The target is a TerB family tellurite resistance protein from Arcobacteraceae, or possibly one domain of it.

Target sequence: MYLNYLEENEKKAFLKLAHMIANSDDEFCDNERIIINSYCNEMGIRDIEFDKNELIDIVAYQFKTDQSRRIVIFELMNIINANGEFKDNERAIIDVLLKEFNIEEKFLNDVKQWSDSMSHLVEQGYKLVISFGTDNDIK

Starting nanobody (VHH), numbered sequentially rather than by an antibody scheme: QVQLQESGGGLVQPGGSLRLSCAASGSDISREMMGWYRQAPGKQREPVAISKPRGGTGYAEPVKGRFTISRDNAQNKVYLQMNSLKPEDTAVYYCWLLEDDDYKDSWGQGTQVTVSS

Predicted complex (target, then binder):
């Protein structure tokens, strides 16, 4: 959504973080693949292979401004929400980033609430467009 | 031009210790991320430890609790204290600097560390 605000070096660094999140529980699901592909398309860059030896501190250092740091946390929540649960391994990665970025837990909670609200609005949109035999069939 | 010169490598028995030193010139390391990478035979170069310009550190999992990175900004040096060394720590160790302005990496020539009976 906001990834084009990132500098070119930050875009590659973000993609590394996205892969770390997606691979944190040893399962890289189809929903996560779709999201990472959409990130690549938005940023106009090619996908990369996951490097398990990468240090998160080196990747996180690439993000220099409060704006870029907040965008990273915001956008990573999309991958986390694709799993349906905020798993301990994913949370551990986010906690490292919050500390490195000097971002308070409140921001993460606000992003989670925003993400949940967006999911609710999408569901409401489906109810308006896709009838399930409630309003559409009433004669 | 940034130049990095490592010293302190050598042959050591398992359980032993070594201290690597890196002298930097052409840059004031007080503003730069510094670190150590290593490359074992037949493997890719991998990060070992980093020292952030604002005082934090980071370590690869295999070396946590055994290795300690430190810096002396006044002498423009960075160090790696390696304790409880294991045969799998055998590698060429490279001093590394990441320039803040242009994200350019600078590397030392490397120093061999061999952990063998």
């Amino acid at each position: 959504m906001y990834l084009n605000y990132l500098e070119e070096n930050e875009k590659k660094a973000f993609l590394k973080l996205a892969h770390m999140i997606a691979n944190s529980d040893d399962e890289f699901c189809d929903n996560e693949r779709i999201i990472i592909n959409s990130y690549c398309n938005e940023m106009g860059i090619r996908d990369i292979e996951f490097d398990k030896n990468e240090l998160i501190d080196i990747v996180a250092y690439q993000f220099k401004t409060d704006q870029s740091r907040r965008i990273v946390i915001f956008e990573l929540m999309n991958i986390i929400n694709a799993n349906g649960e905020f798993k301990d391994n994913e949370r551990a990665i986010i906690d490292v980033l919050l500390k490195e970025f000097n971002i308070e837990e409140k921001f993460l909670n606000d992003v989670k609430q925003w993400s949940d609200s967006m999911s609710h609005l999408v569901e409401q949109g489906y109810k308006l467009v896709i009838s399930f035999g409630t309003d559409n069939d009433i004669k | 031009q940034v130049q990095l010169q490592e010293s302190g490598g050598g042959l050591v028995q398992p359980g032993g210790s070594l201290r690597l030193s890196c002298a930097a010139s052409g840059s004031d390391i007080s503003r730069e991320m510094m670190g150590w990478y290593r490359q074992a035979p037949g493997k890719q170069r991998e990060p070992v430890a980093i020292s952030k310009p604002r005082g934090g550190t980071g370590y690869a999992e295999p070396v946590k609790g055994r290795f300690t990175i430190s810096r002396d900004n006044a002498q423009n040096k960075v160090y790696l204290q390696m304790n409880s060394l294991k045969p799998e720590d055998t590698a060429v160790y490279y001093c590394w600097l990441l320039e803040d302005d242009d994200y350019k990496d600078s590397w030392g020539q490397g120093t061999q560390v061999t952990v063998s009976s």

All structures here are predicted, and every statement about binding is computed from them rather than measured.

The first mutant combines p.Met33Phe in CDR1 with p.Gly58Ser in CDR2, and the calculation strongly disfavors it. In the starting design, Met33 packs against the target's Ile58 and Tyr61, while Gly58 grazes the target's Asp57. The mutant cannot be placed reliably on the target. A rigid ring may fit poorly where flexible methionine sits, but either substitution could be responsible. The starting sequence remains the working design.

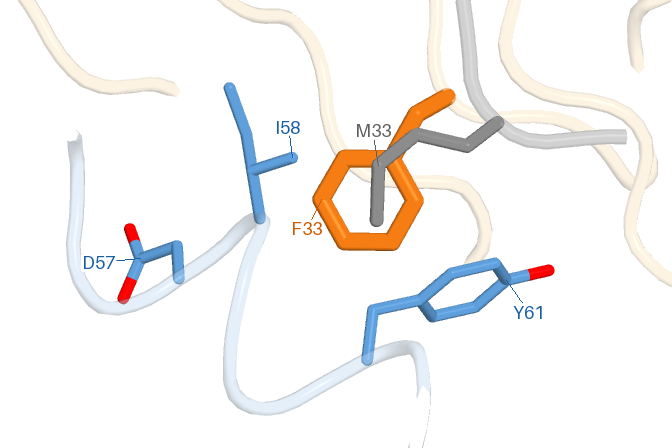
The p.Met33Phe site near target Asp57, Ile58 and Tyr61, with the old side chain gray, the new one orange and target residues blue. These views use one predicted model apiece and draw its polar contacts as dashes; the text goes by what most predictions agree on, which may be fewer bonds.

With p.Arg54Lys in CDR2 and p.Tyr103Trp in CDR3, predicted binding is essentially unchanged. Neither residue at binder position 54 keeps a steady contact. Trp103 lies against the target's Asn9, Gln62 and Lys64 just as tyrosine does, so the larger ring finds no new partner, and the binder's Leu98 loses its packing on target Tyr61. Neither substitution is kept.

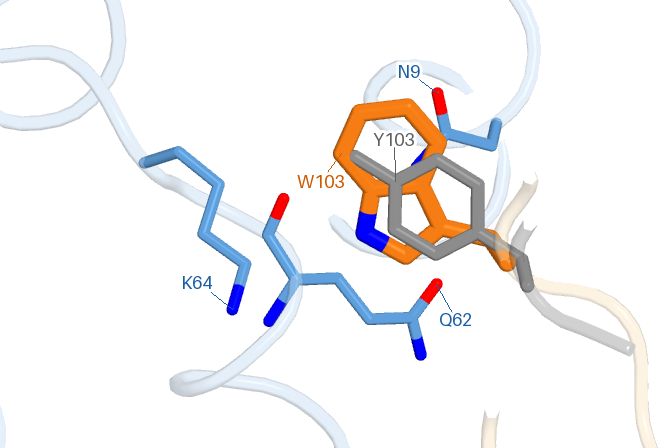
The p.Tyr103Trp substitution beside target Asn9, Gln62 and Lys64.

Pairing p.Arg31Gln in CDR1 with p.Asp100Tyr in CDR3 makes little difference to the calculation. Binder residue 31 only brushes target Tyr61 in either form. Asp100 forms a salt bridge with target Lys64, whereas Tyr100 packs on Tyr61 and Lys64 and makes a backbone hydrogen bond to Lys64. The new contacts may roughly repay the lost charge pair. The working design stays as it is.

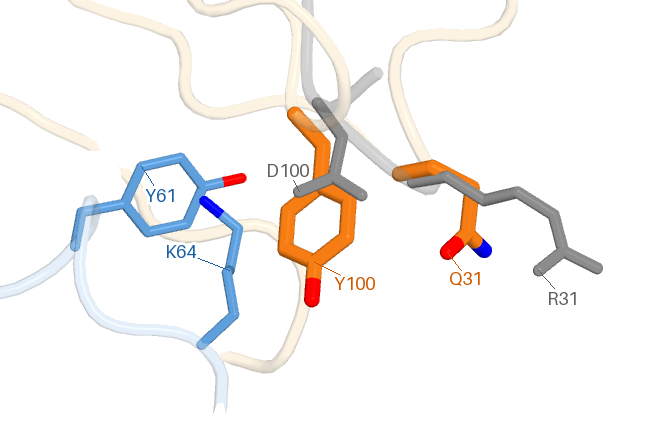
The p.Asp100Tyr and p.Arg31Gln substitutions with target Tyr61 and Lys64.

The mutant carrying p.Met33Leu in CDR1 and p.Leu98Met in CDR3 is predicted to bind more tightly. Leu33 keeps methionine's packing on target Tyr61 but not on Ile58. Met98 gives up leucine's contact with Tyr61 and only skims target Gln62, and the binder's Lys52 loses its packing and salt bridge with target Asp57. These losses do not explain the gain, and neither substitution can be credited alone. Both enter the working design.

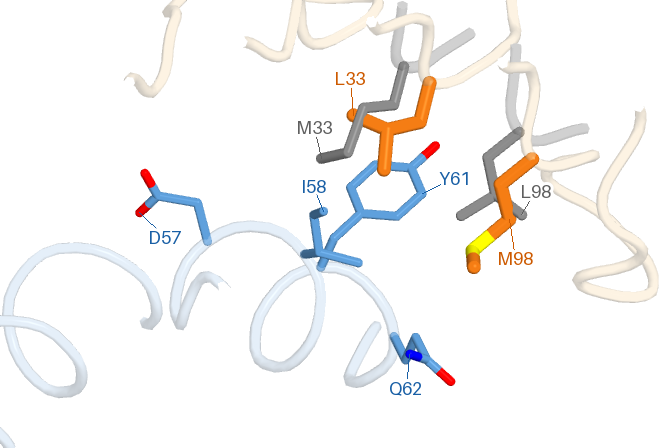
The p.Met33Leu and p.Leu98Met substitutions near target Asp57, Ile58, Tyr61 and Gln62.

Together, p.Pro53Asn and p.Tyr59His in CDR2 and p.Asp100Ser and p.Tyr103Leu in CDR3 are predicted to impair binding severely. In the working design, Pro53 rests on target Tyr61, Asp100 hydrogen-bonds to Tyr61 and pairs with Lys64, and Tyr103 covers Asn9, Gln62 and Lys64. Tyr59 barely reaches target Leu55. No dependable complex emerges for the mutant, perhaps because so many contacts around Tyr61 and Lys64 are disturbed at once. It is set aside.

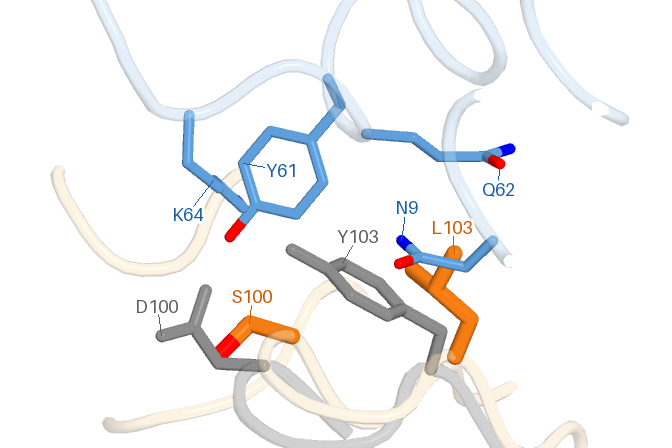
The p.Tyr103Leu and p.Asp100Ser substitutions with target Asn9, Tyr61, Gln62 and Lys64.

The calculation heavily disfavors the combination of p.Leu33Asp, p.Ile50Tyr, p.Tyr59His and p.Trp96Tyr. Before the change, Leu33 packs on target Tyr61, Ile50 in CDR2 on Asp57 and Ile58, and Trp96 in CDR3 on Ile58, with Tyr59 at the margin. Afterward the binding geometry is uncertain. Placing a carboxylate in this largely nonpolar patch is a plausible cost, though it is not tested alone. Nothing carries forward.

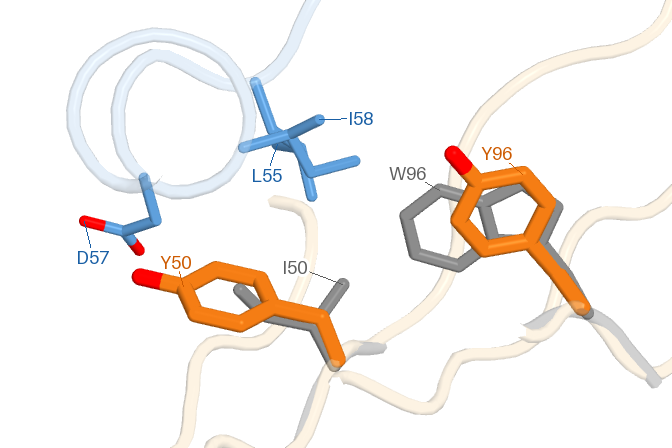
The p.Ile50Tyr and p.Trp96Tyr substitutions, overlaid on the working design's pose, near target Leu55, Asp57 and Ile58.

A mutant with p.Arg31Tyr, p.Lys52Asp, p.Gly58Leu and p.Trp96Phe is predicted to bind far more weakly, and it has no credible placement. Lys52 in CDR2 forms a salt bridge with the target's Glu100, so aspartate would turn attraction into repulsion. Phenylalanine also shrinks the ring that covers target Ile58, while binder positions 31 and 58, previously in faint contact, take on new shapes. The charge reversal is only one possible cause. The working design is retained.

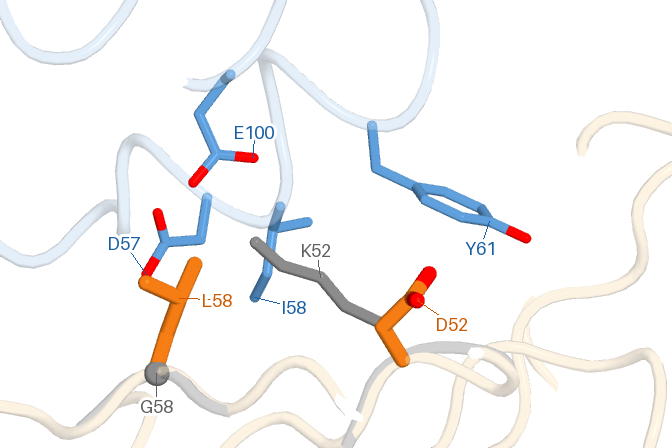
The p.Lys52Asp and p.Gly58Leu substitutions, overlaid on the working design's pose, with target Asp57, Ile58, Tyr61 and Glu100.

Introducing p.Leu33Ile and p.Asp100Ser is predicted to impair binding sharply. Leu33 and Asp100 both touch target Tyr61, and the mutant yields no trustworthy complex. Isoleucine branches closer to the backbone than leucine and may pack differently. Serine offers neither aspartate's charge for target Lys64 nor the broad surface that tyrosine supplied earlier. Either could matter, and both are dropped.

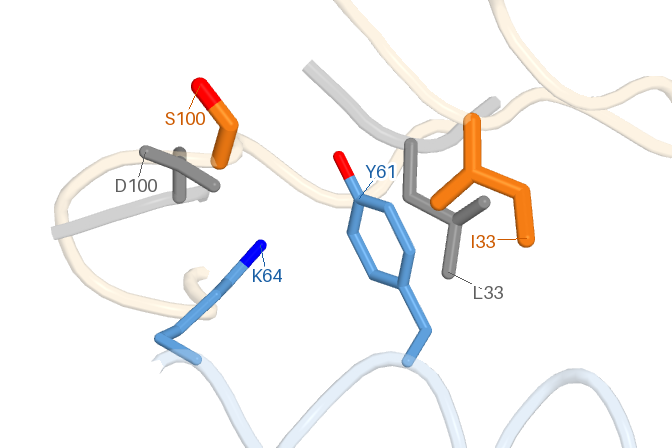
The p.Asp100Ser and p.Leu33Ile substitutions beside target Tyr61 and Lys64.

The set p.Ile50Pro, p.Pro53Asn, p.Gly58Asp and p.Tyr103Phe is strongly disfavored by the calculation and is not adopted. The working design's packing through Ile50, Pro53 and Tyr103 gives way to an unresolved binding mode. Moving prolines could reshape CDR2, and aspartate at binder position 58 would put a negative charge near target Asp57. Phenylalanine removes only a hydroxyl, but its own effect cannot be separated.

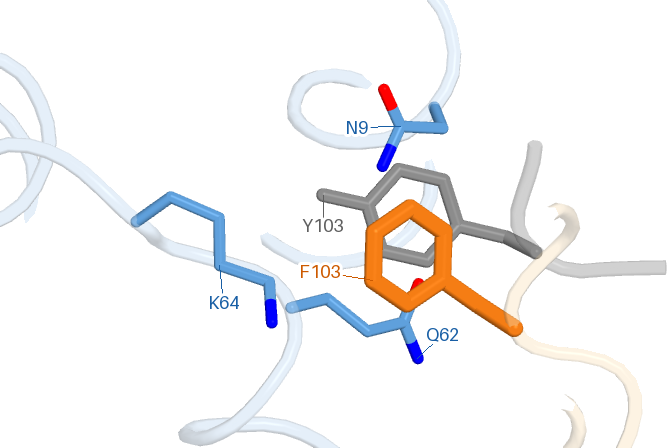
The p.Tyr103Phe substitution near target Asn9, Gln62 and Lys64.

Much weaker binding is predicted for p.Leu33Trp, p.Lys52Leu, p.Tyr59Leu and p.Asp100Pro together. The mutant removes the charges that pair with target Glu100 and Lys64, puts a bulky ring where Leu33 meets Tyr61, and alters the slight contact with Leu55. With no reliable structure of the complex, these remain candidate explanations. The working design is unaltered.

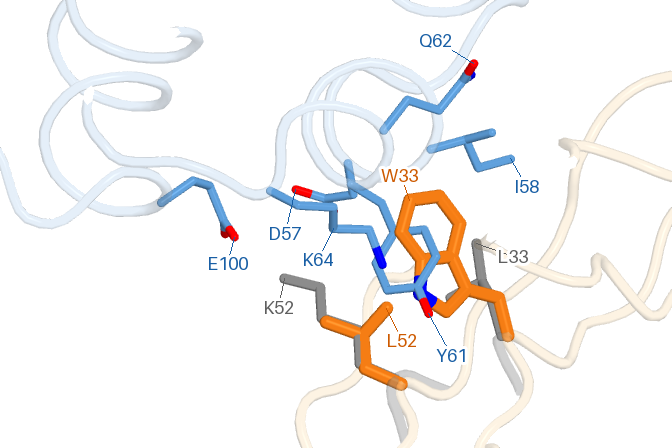
The p.Leu33Trp and p.Lys52Leu substitutions, overlaid on the working design's pose, among target Asp57, Ile58, Tyr61, Gln62, Lys64 and Glu100.

For p.Ile50Tyr with p.Tyr59Phe, the calculation shows no clear preference. Tyr50 keeps isoleucine's packing on target Asp57 and Ile58, reaches Leu55 and hydrogen-bonds to Asp57. However, the binder's framework Tyr37 loses contact with Ile58, which may offset these gains, and Phe59 stays peripheral. The pair is not kept, but it suggests that Tyr50 alone does not account for the earlier poor result with that substitution.

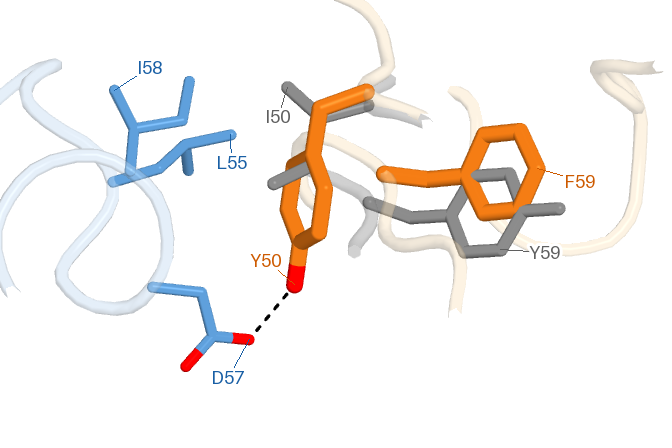
The p.Ile50Tyr and p.Tyr59Phe substitutions with target Leu55, Asp57 and Ile58.

The adjacent CDR3 substitutions p.Asp102Asn and p.Tyr103Asn are predicted to improve binding. Asp102 has no steady contact, whereas Asn102 makes a backbone hydrogen bond to target Asn9. Asn103 retains tyrosine's packing on Gln62 and hydrogen-bonds to the Gln62 backbone and to Lys64. Elsewhere, the binder's Asp100 trades its Lys64 salt bridge for a backbone hydrogen bond, and Lys52 packs on target Asp57 again. Small amides, which both donate and accept hydrogen bonds, appear to suit this polar patch. The mutant becomes the working design.

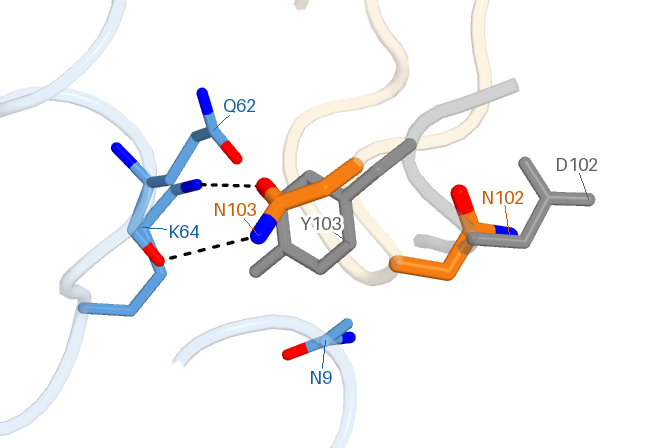
The p.Tyr103Asn and p.Asp102Asn substitutions beside target Asn9, Gln62 and Lys64.

Adding p.Pro53Ile and p.Asn102Gly gives a mutant predicted to bind much more weakly. Ile53 still packs on target Tyr61, but Gly102 loses the hydrogen bond to Asn9, and the binder's Asp100 reverts from backbone bonding to a salt bridge with Lys64. Losing proline and gaining glycine could loosen both loops, although their shares are unknown. The working design keeps Pro53 and Asn102.

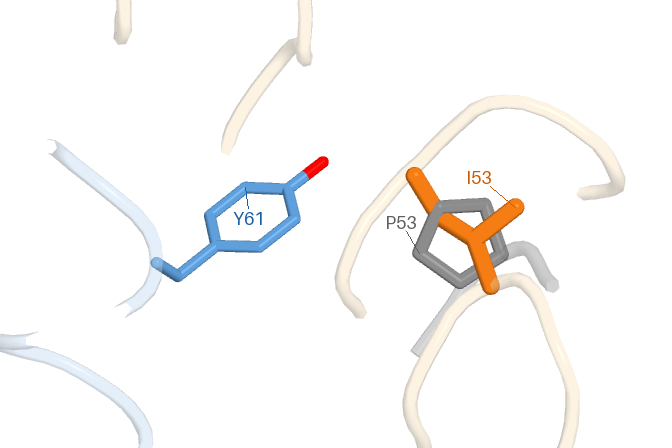
The p.Pro53Ile substitution next to target Tyr61.

The calculation favors the mutant bearing p.Asp28Ile, p.Gly58Ala, p.Asp100Tyr and p.Lys104Gly. Binder positions 28 in CDR1 and 104 in CDR3 make no steady contact before or after. Ala58 packs on target Asp57, which glycine only grazes. Tyr100 loses aspartate's hydrogen bond to Tyr61 but packs on both Tyr61 and Lys64, keeping the backbone bond to Lys64. The binder's Arg31 and Leu33 gain backbone hydrogen bonds to Tyr61, and Leu33 now reaches Ile58. Since p.Asp100Tyr was part of an earlier neutral pair, the gain may depend on its companions or the revised CDR3. All four substitutions join the working design.

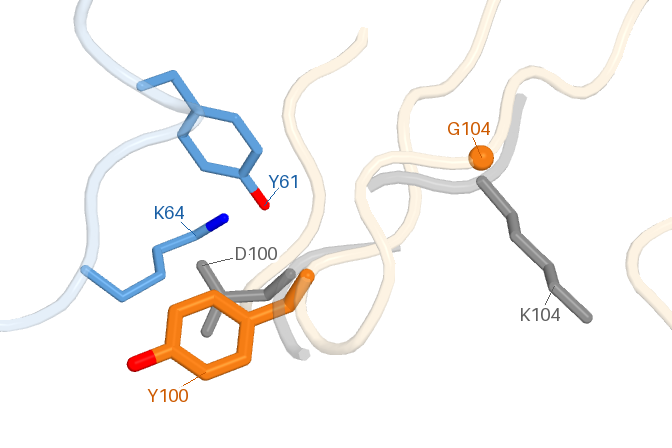
The p.Asp100Tyr and p.Lys104Gly substitutions with target Tyr61 and Lys64.

Combining p.Arg31Met and p.Met98Trp is predicted to impair binding greatly. Met31 loses arginine's backbone hydrogen bond to target Tyr61 and hardly touches it. Trp98 packs on Tyr61 and Gln62, as Met98 does by this stage, but Leu33 loses its Ile58 packing and Tyr61 bond, and Asn103 its bond to the Gln62 backbone. Framework Pro47 gains contact with target Glu54. The larger ring may push neighboring residues out of position, though it is not tested alone. Neither substitution is kept.

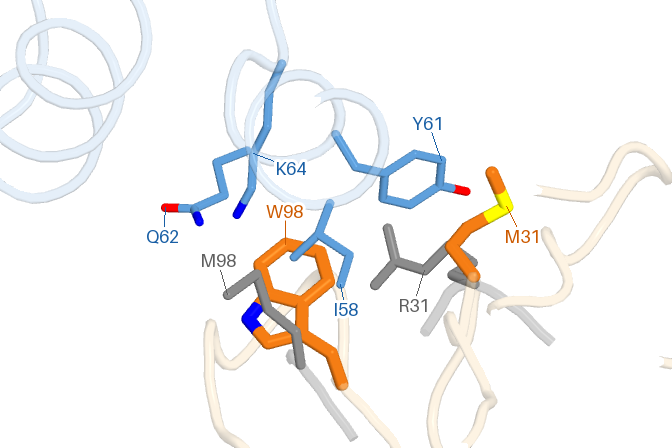
The p.Met98Trp and p.Arg31Met substitutions near target Ile58, Tyr61, Gln62 and Lys64.

The best design overall carries p.Asp28Ile, p.Met33Leu, p.Gly58Ala, p.Leu98Met, p.Asp100Tyr, p.Asp102Asn, p.Tyr103Asn and p.Lys104Gly. It has a confidently modelled interface and is predicted to bind far more tightly than the start.

Final sequence: QVQLQESGGGLVQPGGSLRLSCAASGSIISRELMGWYRQAPGKQREPVAISKPRGGTAYAEPVKGRFTISRDNAQNKVYLQMNSLKPEDTAVYYCWLMEYDNNGDSWGQGTQVTVSS

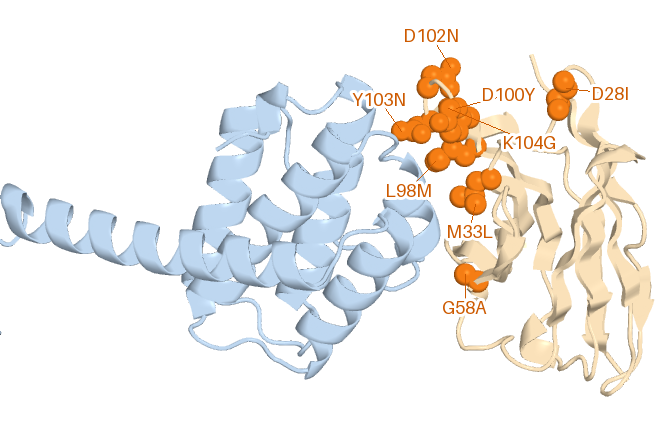
The final complex, with the target pale blue, the binder pale orange and side chains that differ from the start shown as orange spheres.

The predictions favor a binder that covers the target's helical Ile58 and Tyr61 with well-fitted nonpolar or aromatic side chains. Leu33, Tyr37, Ile50 and Trp96 meet Ile58, while Leu33, Pro53, Met98 and Tyr100 surround Tyr61, with backbone hydrogen bonds to it from positions 31 and 33. Framework Glu46 and Pro47 extend the interface onto the target loop containing Asn53 and Leu55. On the acidic side, the favored arrangement pairs a positive Lys52 with target Asp57 and Glu100 and sets a small Ala58 against Asp57. Near target Asn9, Gln62 and Lys64, it uses hydrogen-bonding asparagines at 102 and 103, and a salt bridge to Lys64 appears dispensable when tyrosine occupies binder position 100.

The calculation disfavors mutants with aromatic, acidic or beta-branched residues at binder position 33, replacements of Lys52, Pro53 or Trp96, residues larger than alanine at 58, tryptophan at 98, methionine at 31, serine or proline at 100, or glycine at 102. Each appears only alongside other substitutions, so these are cautions rather than individually established effects.